The target is a putative glutaredoxin from Actinomycetes, and the binder is a nanobody. The site spans a helical surface, neighbouring strands and nearby loops, mixing acidic and hydrophobic side chains.

Target sequence: MRDQGSENTEPTGNADDGLVVYWRPMCPFCMKLRAQLRVKGLQYTAVNIWRDPEAAAFVRSVADGNETVPTVTVAGKPMVNPSLNRLVAAVGERAPHLLHRQD

Starting nanobody: QVQLVESGGGLVQAGGSLRLSCAVSGRTSSTFAMGWFRQAPGKEREFVATIFWLTGRTLYADSVKGRFTISRDTAKNMVFLQMNSLKIEDTALYYCAVGTYYVPGRVYTPSGYNYWGQGTQVTVSS

Backbone model:
């Protein structure tokens, strides 16, 4: 199985080109954003911060000490509770390959 | 520009100890973890240890648990690997790595890290 990440044989970093959405249960803004991303056909990884203390700590580190969700990263750049328009613009700038997968 | 420089490798007899250091210079947008990977000739790069930067929690490959200890100096942006009770099987090129955001399931693989050093050789002789 060669699916732990990008799975090439080179040591160069690969946790770098995607869209990650940090969320929690019972978060209406999180559900709205995730639905909007699905409608746009933008591939993303969802991380439930209530089940992952390291993810919660990461969110606190970029959201002024709060567990503010949704928080996203676009190619590693964090955005706290972004609008869809701001998020799509960031994807176009930092991870444009995600915009070419509009199915 | 972000640079990672490993040091502390060398030749050591089986049962001996080495301490690897890795210094990170330059600027990243965030840091979730710093870790160590190793690669023996003809093999794929394998996970050794990582430390979550914000919490200090550590993870180890089963093959090194109890013998290796990862630690950090957050003020100096450094990570260390204390390697005790070294075995011939530990011979490898050891790479320092930084991950800038967290994706569960990728912590144990190179794809979870996006900056890498050039490696420092550790050779364990009998």

Every structure and every effect on binding described here is computed by a predictive model, not measured. Numbering runs sequentially along each chain, without an antibody scheme. Substitutions are always in the binder, whose recognition loops are CDR1, CDR2 and CDR3. Each variant is made from and compared with the reference, the best design so far.

## Variant 1: Position 111

Q: Binder Ser111 in CDR3 grazes target Asn14 and Ala15. What does Ser111Thr do?

A: The variant is level by the score, so the reference stays. Thr111 only brushes target Ala15, suggesting that its extra methyl finds little to cover. Elsewhere, binder Phe32 meets target Phe58, while binder Ser29 loses a hydrogen bond.

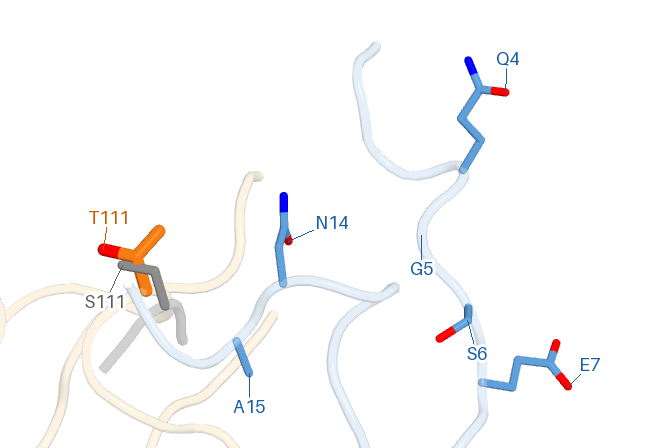
Ser111Thr near target Asn14 and Ala15, with the old side chain gray, the new one orange and target residues blue. Here and below, any dashes link polar atoms that lie close in one sampled model; the discussion ignores those that don't recur across predictions.

## Variant 2: Position 29

Q: In CDR1, binder Ser29 hydrogen-bonds to the backbone of target Gly76. How does Ser29Met compare?

A: It ties with the reference and is not kept. Methionine lacks the bonding hydroxyl, but the model cannot place this variant reliably, so its contacts are unknown.

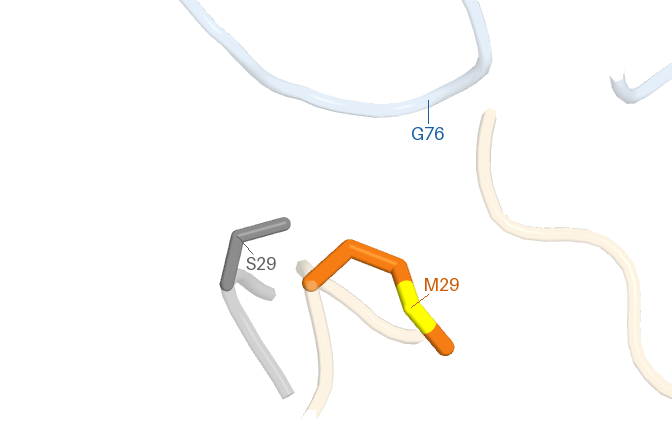
Ser29Met beside target Gly76.

## Variant 3: Positions 100 and 113

Q: In CDR3, binder Thr100 lightly touches target Phe58 and Gly76, and binder Tyr113 skims target Asn14 and Ala15. What follows from Thr100Gln with Tyr113His?

A: The score is essentially unchanged, and the reference stands. The predicted arrangement is too uncertain to interpret.

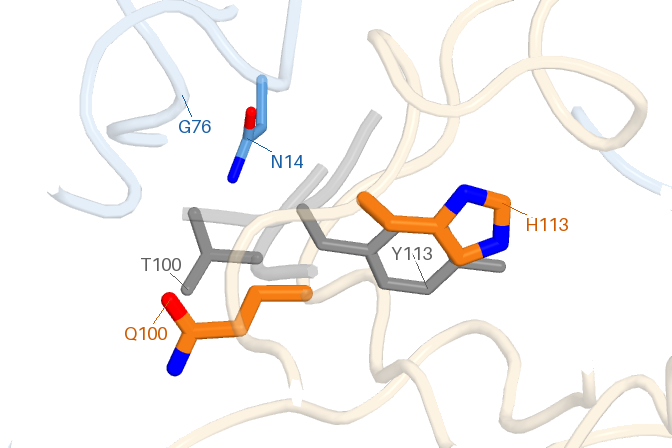
Thr100Gln and Tyr113His with target Asn14 and Gly76.

## Variant 4: Positions 30 and 52

Q: Binder Ser30 in CDR1 grazes target Phe58 and Gly76, while binder Phe52 in CDR2 rests against target Glu54. How do Ser30Glu and Phe52Tyr fare together?

A: They are comparable to the reference by the score, and neither is retained. Without a dependable structure, we cannot say where the added charge and hydroxyl go.

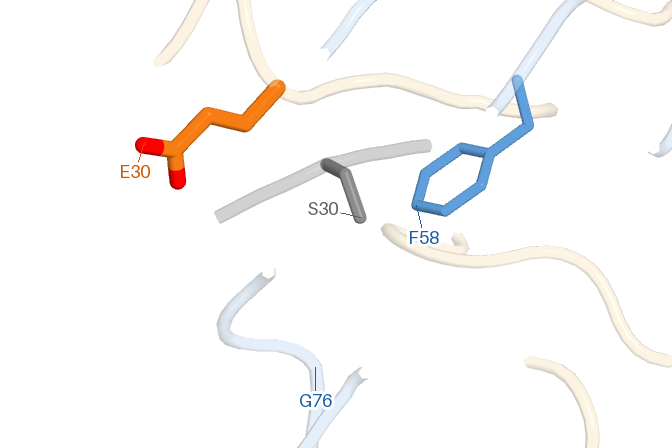
Ser30Glu with target Phe58 and Gly76.

## Variant 5: Position 32

Q: Binder Phe32 in CDR1 has no consistent contact with the target. What happens when Phe32Tyr adds a hydroxyl?

A: The variant is far superior by the score and becomes the reference. Tyr32 itself only brushes target Phe58, but the nanobody repositions. Binder Tyr101 and Tyr102 now pack against that ring, and binder Arg106 forms a salt bridge with target Asp17, while the bridge from binder Arg57 to target Glu54 is lost. The benefit probably comes from this new seating.

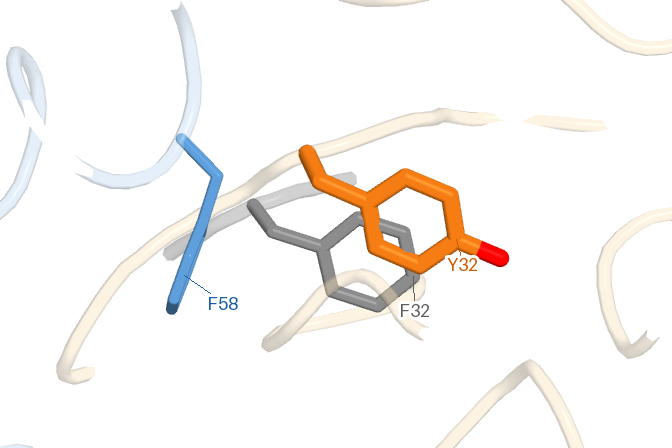
Phe32Tyr beside target Phe58.

## Variant 6: Positions 106 and 111

Q: In CDR3, binder Arg106 forms salt bridges with target Asp16 and Asp17, and binder Ser111 now has no regular partner. What do Arg106Tyr and Ser111Met bring?

A: By the score the pair is far inferior, and it is dropped. Tyr106 lies against target Pro11 and hydrogen-bonds to the backbone of target Thr12 and Gly13, while binder Met111 makes only glancing contact. The nanobody shifts, taking its Tyr101 and Tyr102 off target Phe58. Losing both charge pairing and aromatic packing likely outweighs the new contacts.

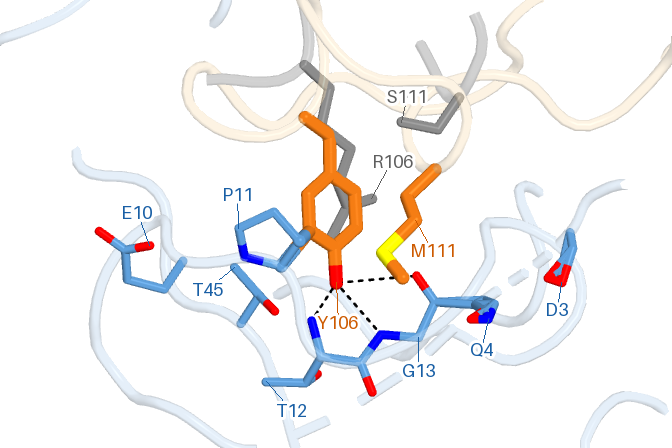
Arg106Tyr and Ser111Met with target residues including Pro11, Thr12 and Gly13.

## Variant 7: Positions 105 and 114

Q: Also in CDR3, binder Gly105 makes no lasting contact, and binder Asn114 just reaches target Pro11. Where do Gly105Arg and Asn114Leu leave the design?

A: It is superior by the score, and both substitutions enter the reference. The nanobody moves, yet neither new side chain holds on to the target, so the contacts do not explain the gain.

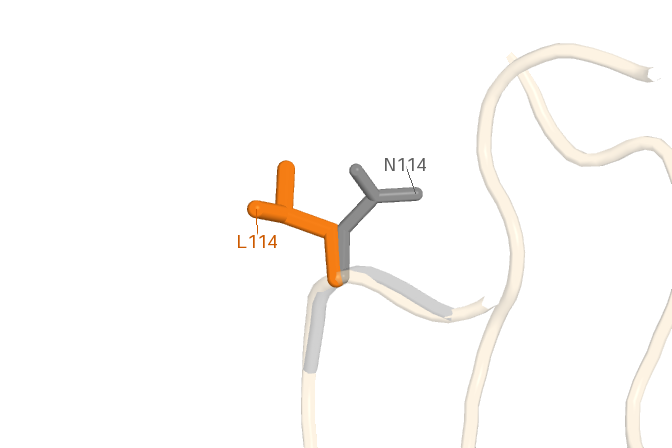
Asn114Leu, with the old binder laid onto the new pose and no target residue close enough to draw.

## Variant 8: Position 54

Q: Binder Leu54 in CDR2 sits against Ala57 and Ser61 on a target helix. What is the effect of Leu54Asn?

A: The result is inferior by the score, so the reference is unchanged. Asn54 only skims target Ala57, Phe58 and Ser61, and the nanobody shifts, gaining CDR1 contacts. In this background, those gains apparently fail to repay the loss of leucine's nonpolar packing.

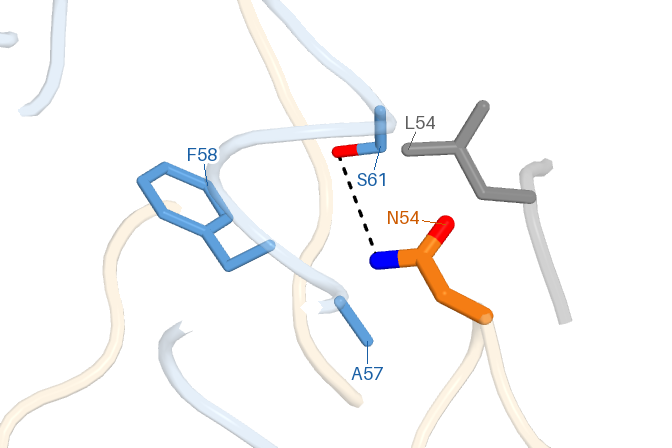
Leu54Asn with target Ala57, Phe58 and Ser61.

## Variant 9: Positions 52 and 54

Q: Binder Phe52 covers target Glu54, and binder Leu54 covers target Ala57 and Ser61. How does Phe52Lys with Leu54Val perform?

A: This variant is far inferior by the score and is set aside. No trustworthy pose emerges. Lysine could in principle pair with glutamate, but removing a ring and shortening its neighbour may cost too much packing.

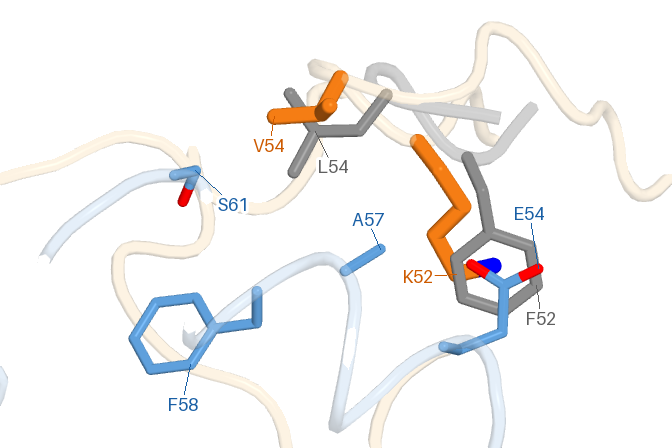
Phe52Lys and Leu54Val with target Glu54, Ala57, Phe58 and Ser61.

## Variant 10: Positions 54 and 114

Q: Binder Leu54 contacts target Ala57 and Ser61, whereas binder Leu114 has no stable partner. What comes of combining Leu54Asn with Leu114Glu?

A: Superior by the score, the combination becomes the reference. Asn54 rests on target Ala57. In a shifted pose, binder Ser30 and Tyr32 pack against target Phe58, and binder Arg105 forms a salt bridge with target Asp17. Only Leu114Glu separates this design from variant 8, so it accounts for that difference, presumably indirectly, since Glu114 has no persistent contact with the target.

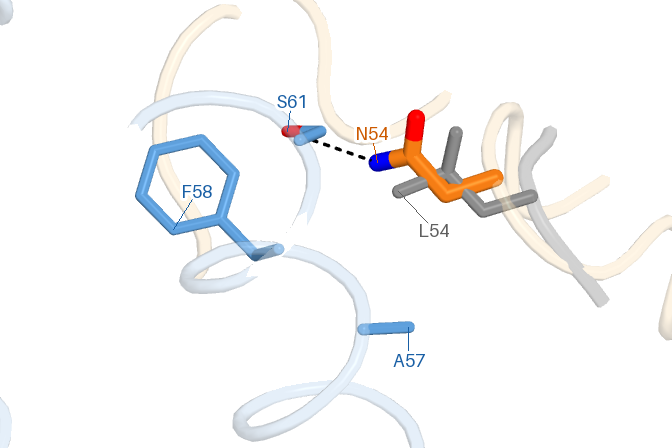
Leu54Asn alongside target Ala57, Phe58 and Ser61.

## Variant 11: Positions 52 and 57

Q: Binder Phe52 and Arg57, both in CDR2, lie against target Glu54. What do Phe52Tyr and Arg57Lys do?

A: They are far inferior by the score and are discarded. Tyr52 keeps its packing, but Lys57 scarcely reaches the glutamate, and binder Arg105 and Arg106 lose contacts with target Asp17. Phe52Tyr is tolerated in variant 4, which casts suspicion on losing arginine's broad, flat tip, though neither substitution is isolated.

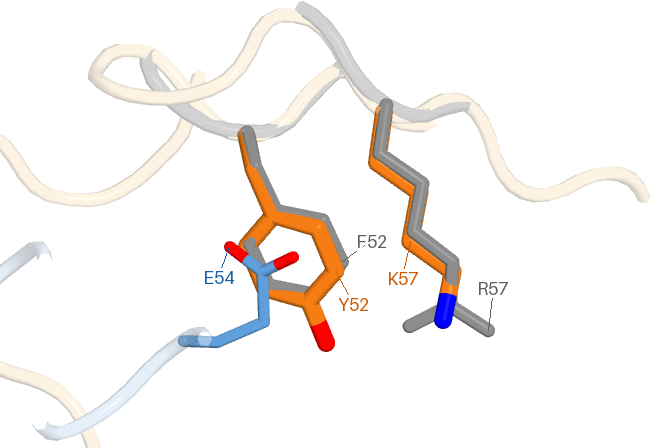
Phe52Tyr and Arg57Lys near target Glu54, with the old binder laid onto the new pose.

## Variant 12: Positions 54 and 108

Q: Binder Asn54 rests on target Ala57, and binder Tyr108 in CDR3 has no regular contact. How does Asn54Leu with Tyr108Arg compare?

A: The score hardly moves, and the reference stays. Leu54 regains target Ser61, but binder Ser30 and Tyr32 lose their packing with target Phe58, so the changes may cancel. Binder Arg108 finds no steady partner.

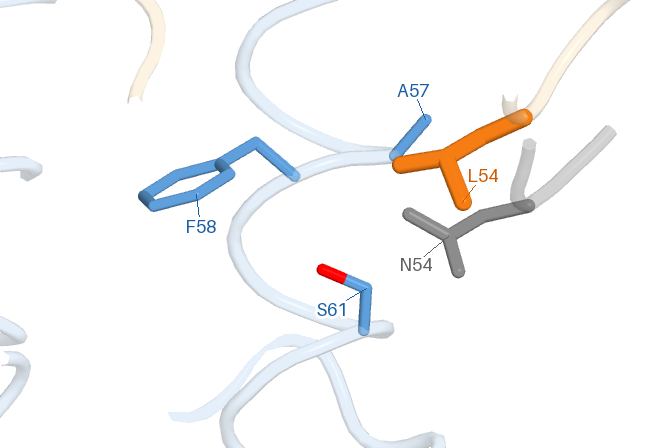
Asn54Leu with target Ala57, Phe58 and Ser61.

## Variant 13: Position 57

Q: Binder Arg57 leans on target Glu54. What happens with Arg57Tyr alone?

A: Tyrosine is far inferior by the score, so arginine remains. The new pose is uncertain. Taken with variant 11, the result suggests that arginine's combination of reach, shape and charge suits this acidic spot.

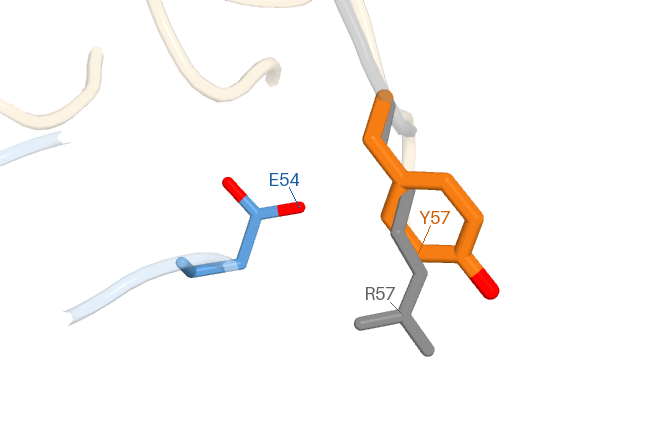
Arg57Tyr near target Glu54, with the variant laid onto the earlier design's pose.

## Variant 14: Positions 29 and 101

Q: Binder Ser29 hydrogen-bonds to the backbone of target Gly76. Binder Tyr101 in CDR3 bonds to the backbone of target Asp17 and nestles among target Val20, Phe58, Thr73 and Gly76. What results from Ser29Thr with Tyr101Asn?

A: The design is far inferior by the score and is not kept. Thr29 preserves its bond, and Asn101 hydrogen-bonds to target Thr73 and Gly76. However, the nanobody shifts and loses contacts with target Phe58 and Asp17. New hydrogen bonds seem a poor exchange for a large ring on this partly hydrophobic patch.

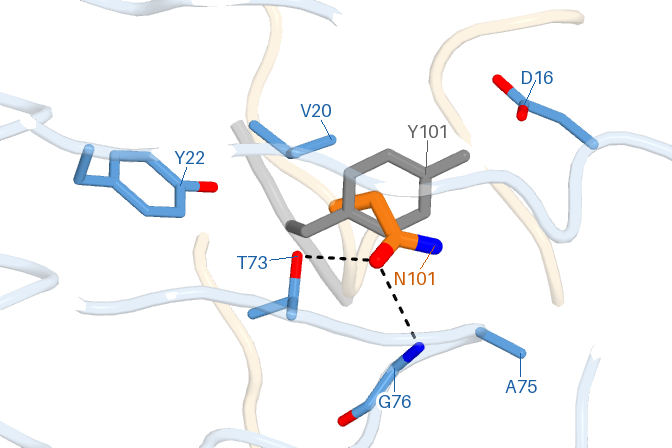
Tyr101Asn near target Val20, Tyr22, Thr73 and Gly76, with the old binder laid onto the new pose.

## Variant 15: Position 101

Q: Binder Tyr101 occupies that same patch, next to the acidic target Asp17. How does Tyr101Arg fare?

A: By the score it is far inferior, and tyrosine stays. Arg101 packs only against target Thr73, and binder Asn54 loses target Ala57. This single substitution supports the inference that the patch favors an aromatic ring over a flexible, charged chain.

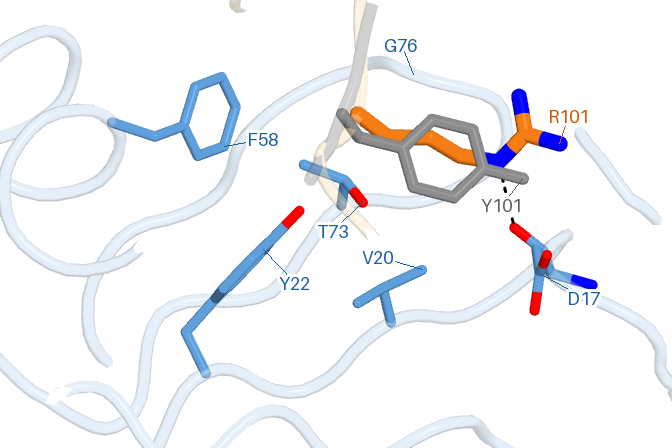
Tyr101Arg with target Asp17, Val20, Tyr22, Phe58, Thr73 and Gly76.

## Variant 16: Positions 104 and 111

Q: In CDR3, binder Pro104 sits on Val47 of a target strand, while binder Ser111 has no lasting contact. What do Pro104Tyr and Ser111Tyr produce?

A: They give a far inferior variant by the score, and the reference holds. The model settles on no reliable arrangement. Proline's compact, rigid ring may shape the loop, but either bulky replacement could be responsible.

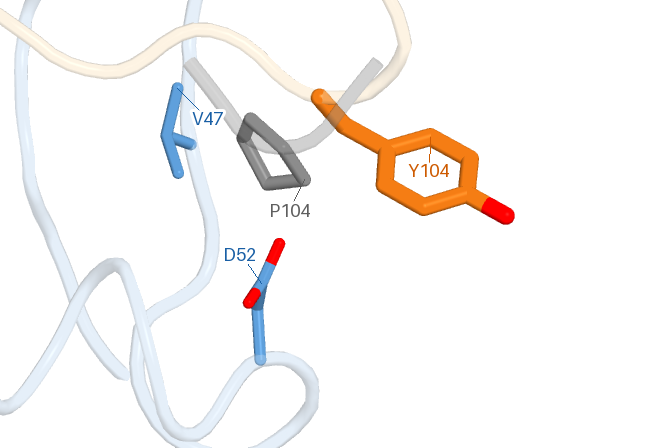
Pro104Tyr with target Val47 and Asp52.

## Variant 17: Positions 29 and 108

Q: Binder Ser29 bonds to the backbone of target Gly76, and binder Tyr108 lacks a stable partner. What is the effect of Ser29Leu with Tyr108Arg?

A: The pair is superior by the score and is carried forward. Leu29 gives up the hydrogen bond and packs against target Lys77, whose long hydrocarbon stem can suit leucine. Binder Arg108 makes no consistent contact. The new packing is a plausible cause, although neither substitution is tested alone.

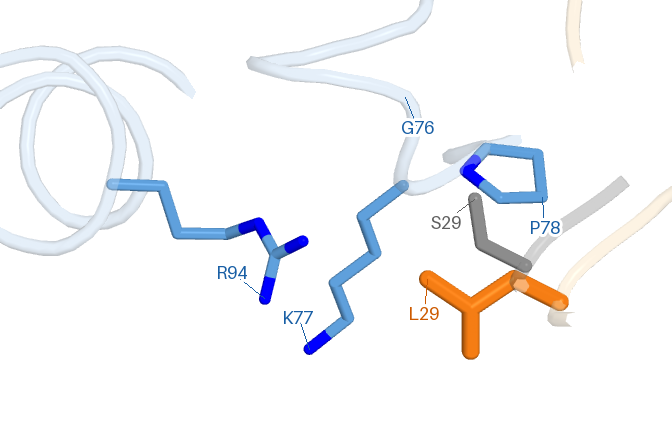
Ser29Leu with target Gly76, Lys77, Pro78 and Arg94.

## What the target wants from a binder

Variant 17 is the overall best, far superior to the start by the score and with a confidently predicted interface. It carries Ser29Leu, Phe32Tyr, Leu54Asn, Gly105Arg, Tyr108Arg and Asn114Glu.

Final nanobody: QVQLVESGGGLVQAGGSLRLSCAVSGRTLSTYAMGWFRQAPGKEREFVATIFWNTGRTLYADSVKGRFTISRDTAKNMVFLQMNSLKIEDTALYYCAVGTYYVPRRVRTPSGYEYWGQGTQVTVSS

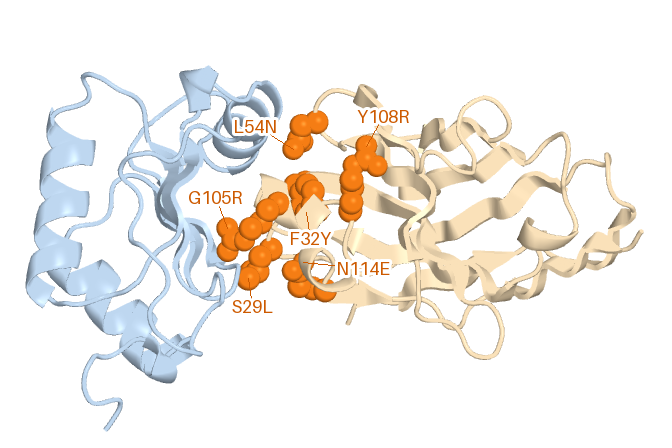
The whole final complex, with the target pale blue, the binder pale orange and side chains that differ from the start as orange spheres.

The predictions favor surrounding target Phe58 with binder Tyr32, Tyr101 and Tyr102, assisted by binder Ser30. Tyr101 also covers target Val20 and Thr73, while binder Tyr102 hydrogen-bonds to target Asp52 and, through the backbone, to target Tyr22.

At the acidic spots, they favor binder Phe52, a hydrogen-bonding Thr55 and Arg57 around target Glu54, and binder Arg105 and Arg106 paired with target Asp17. Nonpolar contacts complete the interface, with binder Leu29 on target Lys77 and binder Pro104 on target Val47. Binder position 54 accepts leucine, or asparagine when accompanied by Glu114, a reminder that residues without direct contacts can matter.

The predictions argue against replacing the binder's Tyr101 with a small polar or charged residue, or its Arg57 with tyrosine. Paired substitutions also caution, less conclusively, against lysine at binder position 52 or 57 and against giving up its Pro104 or Arg106.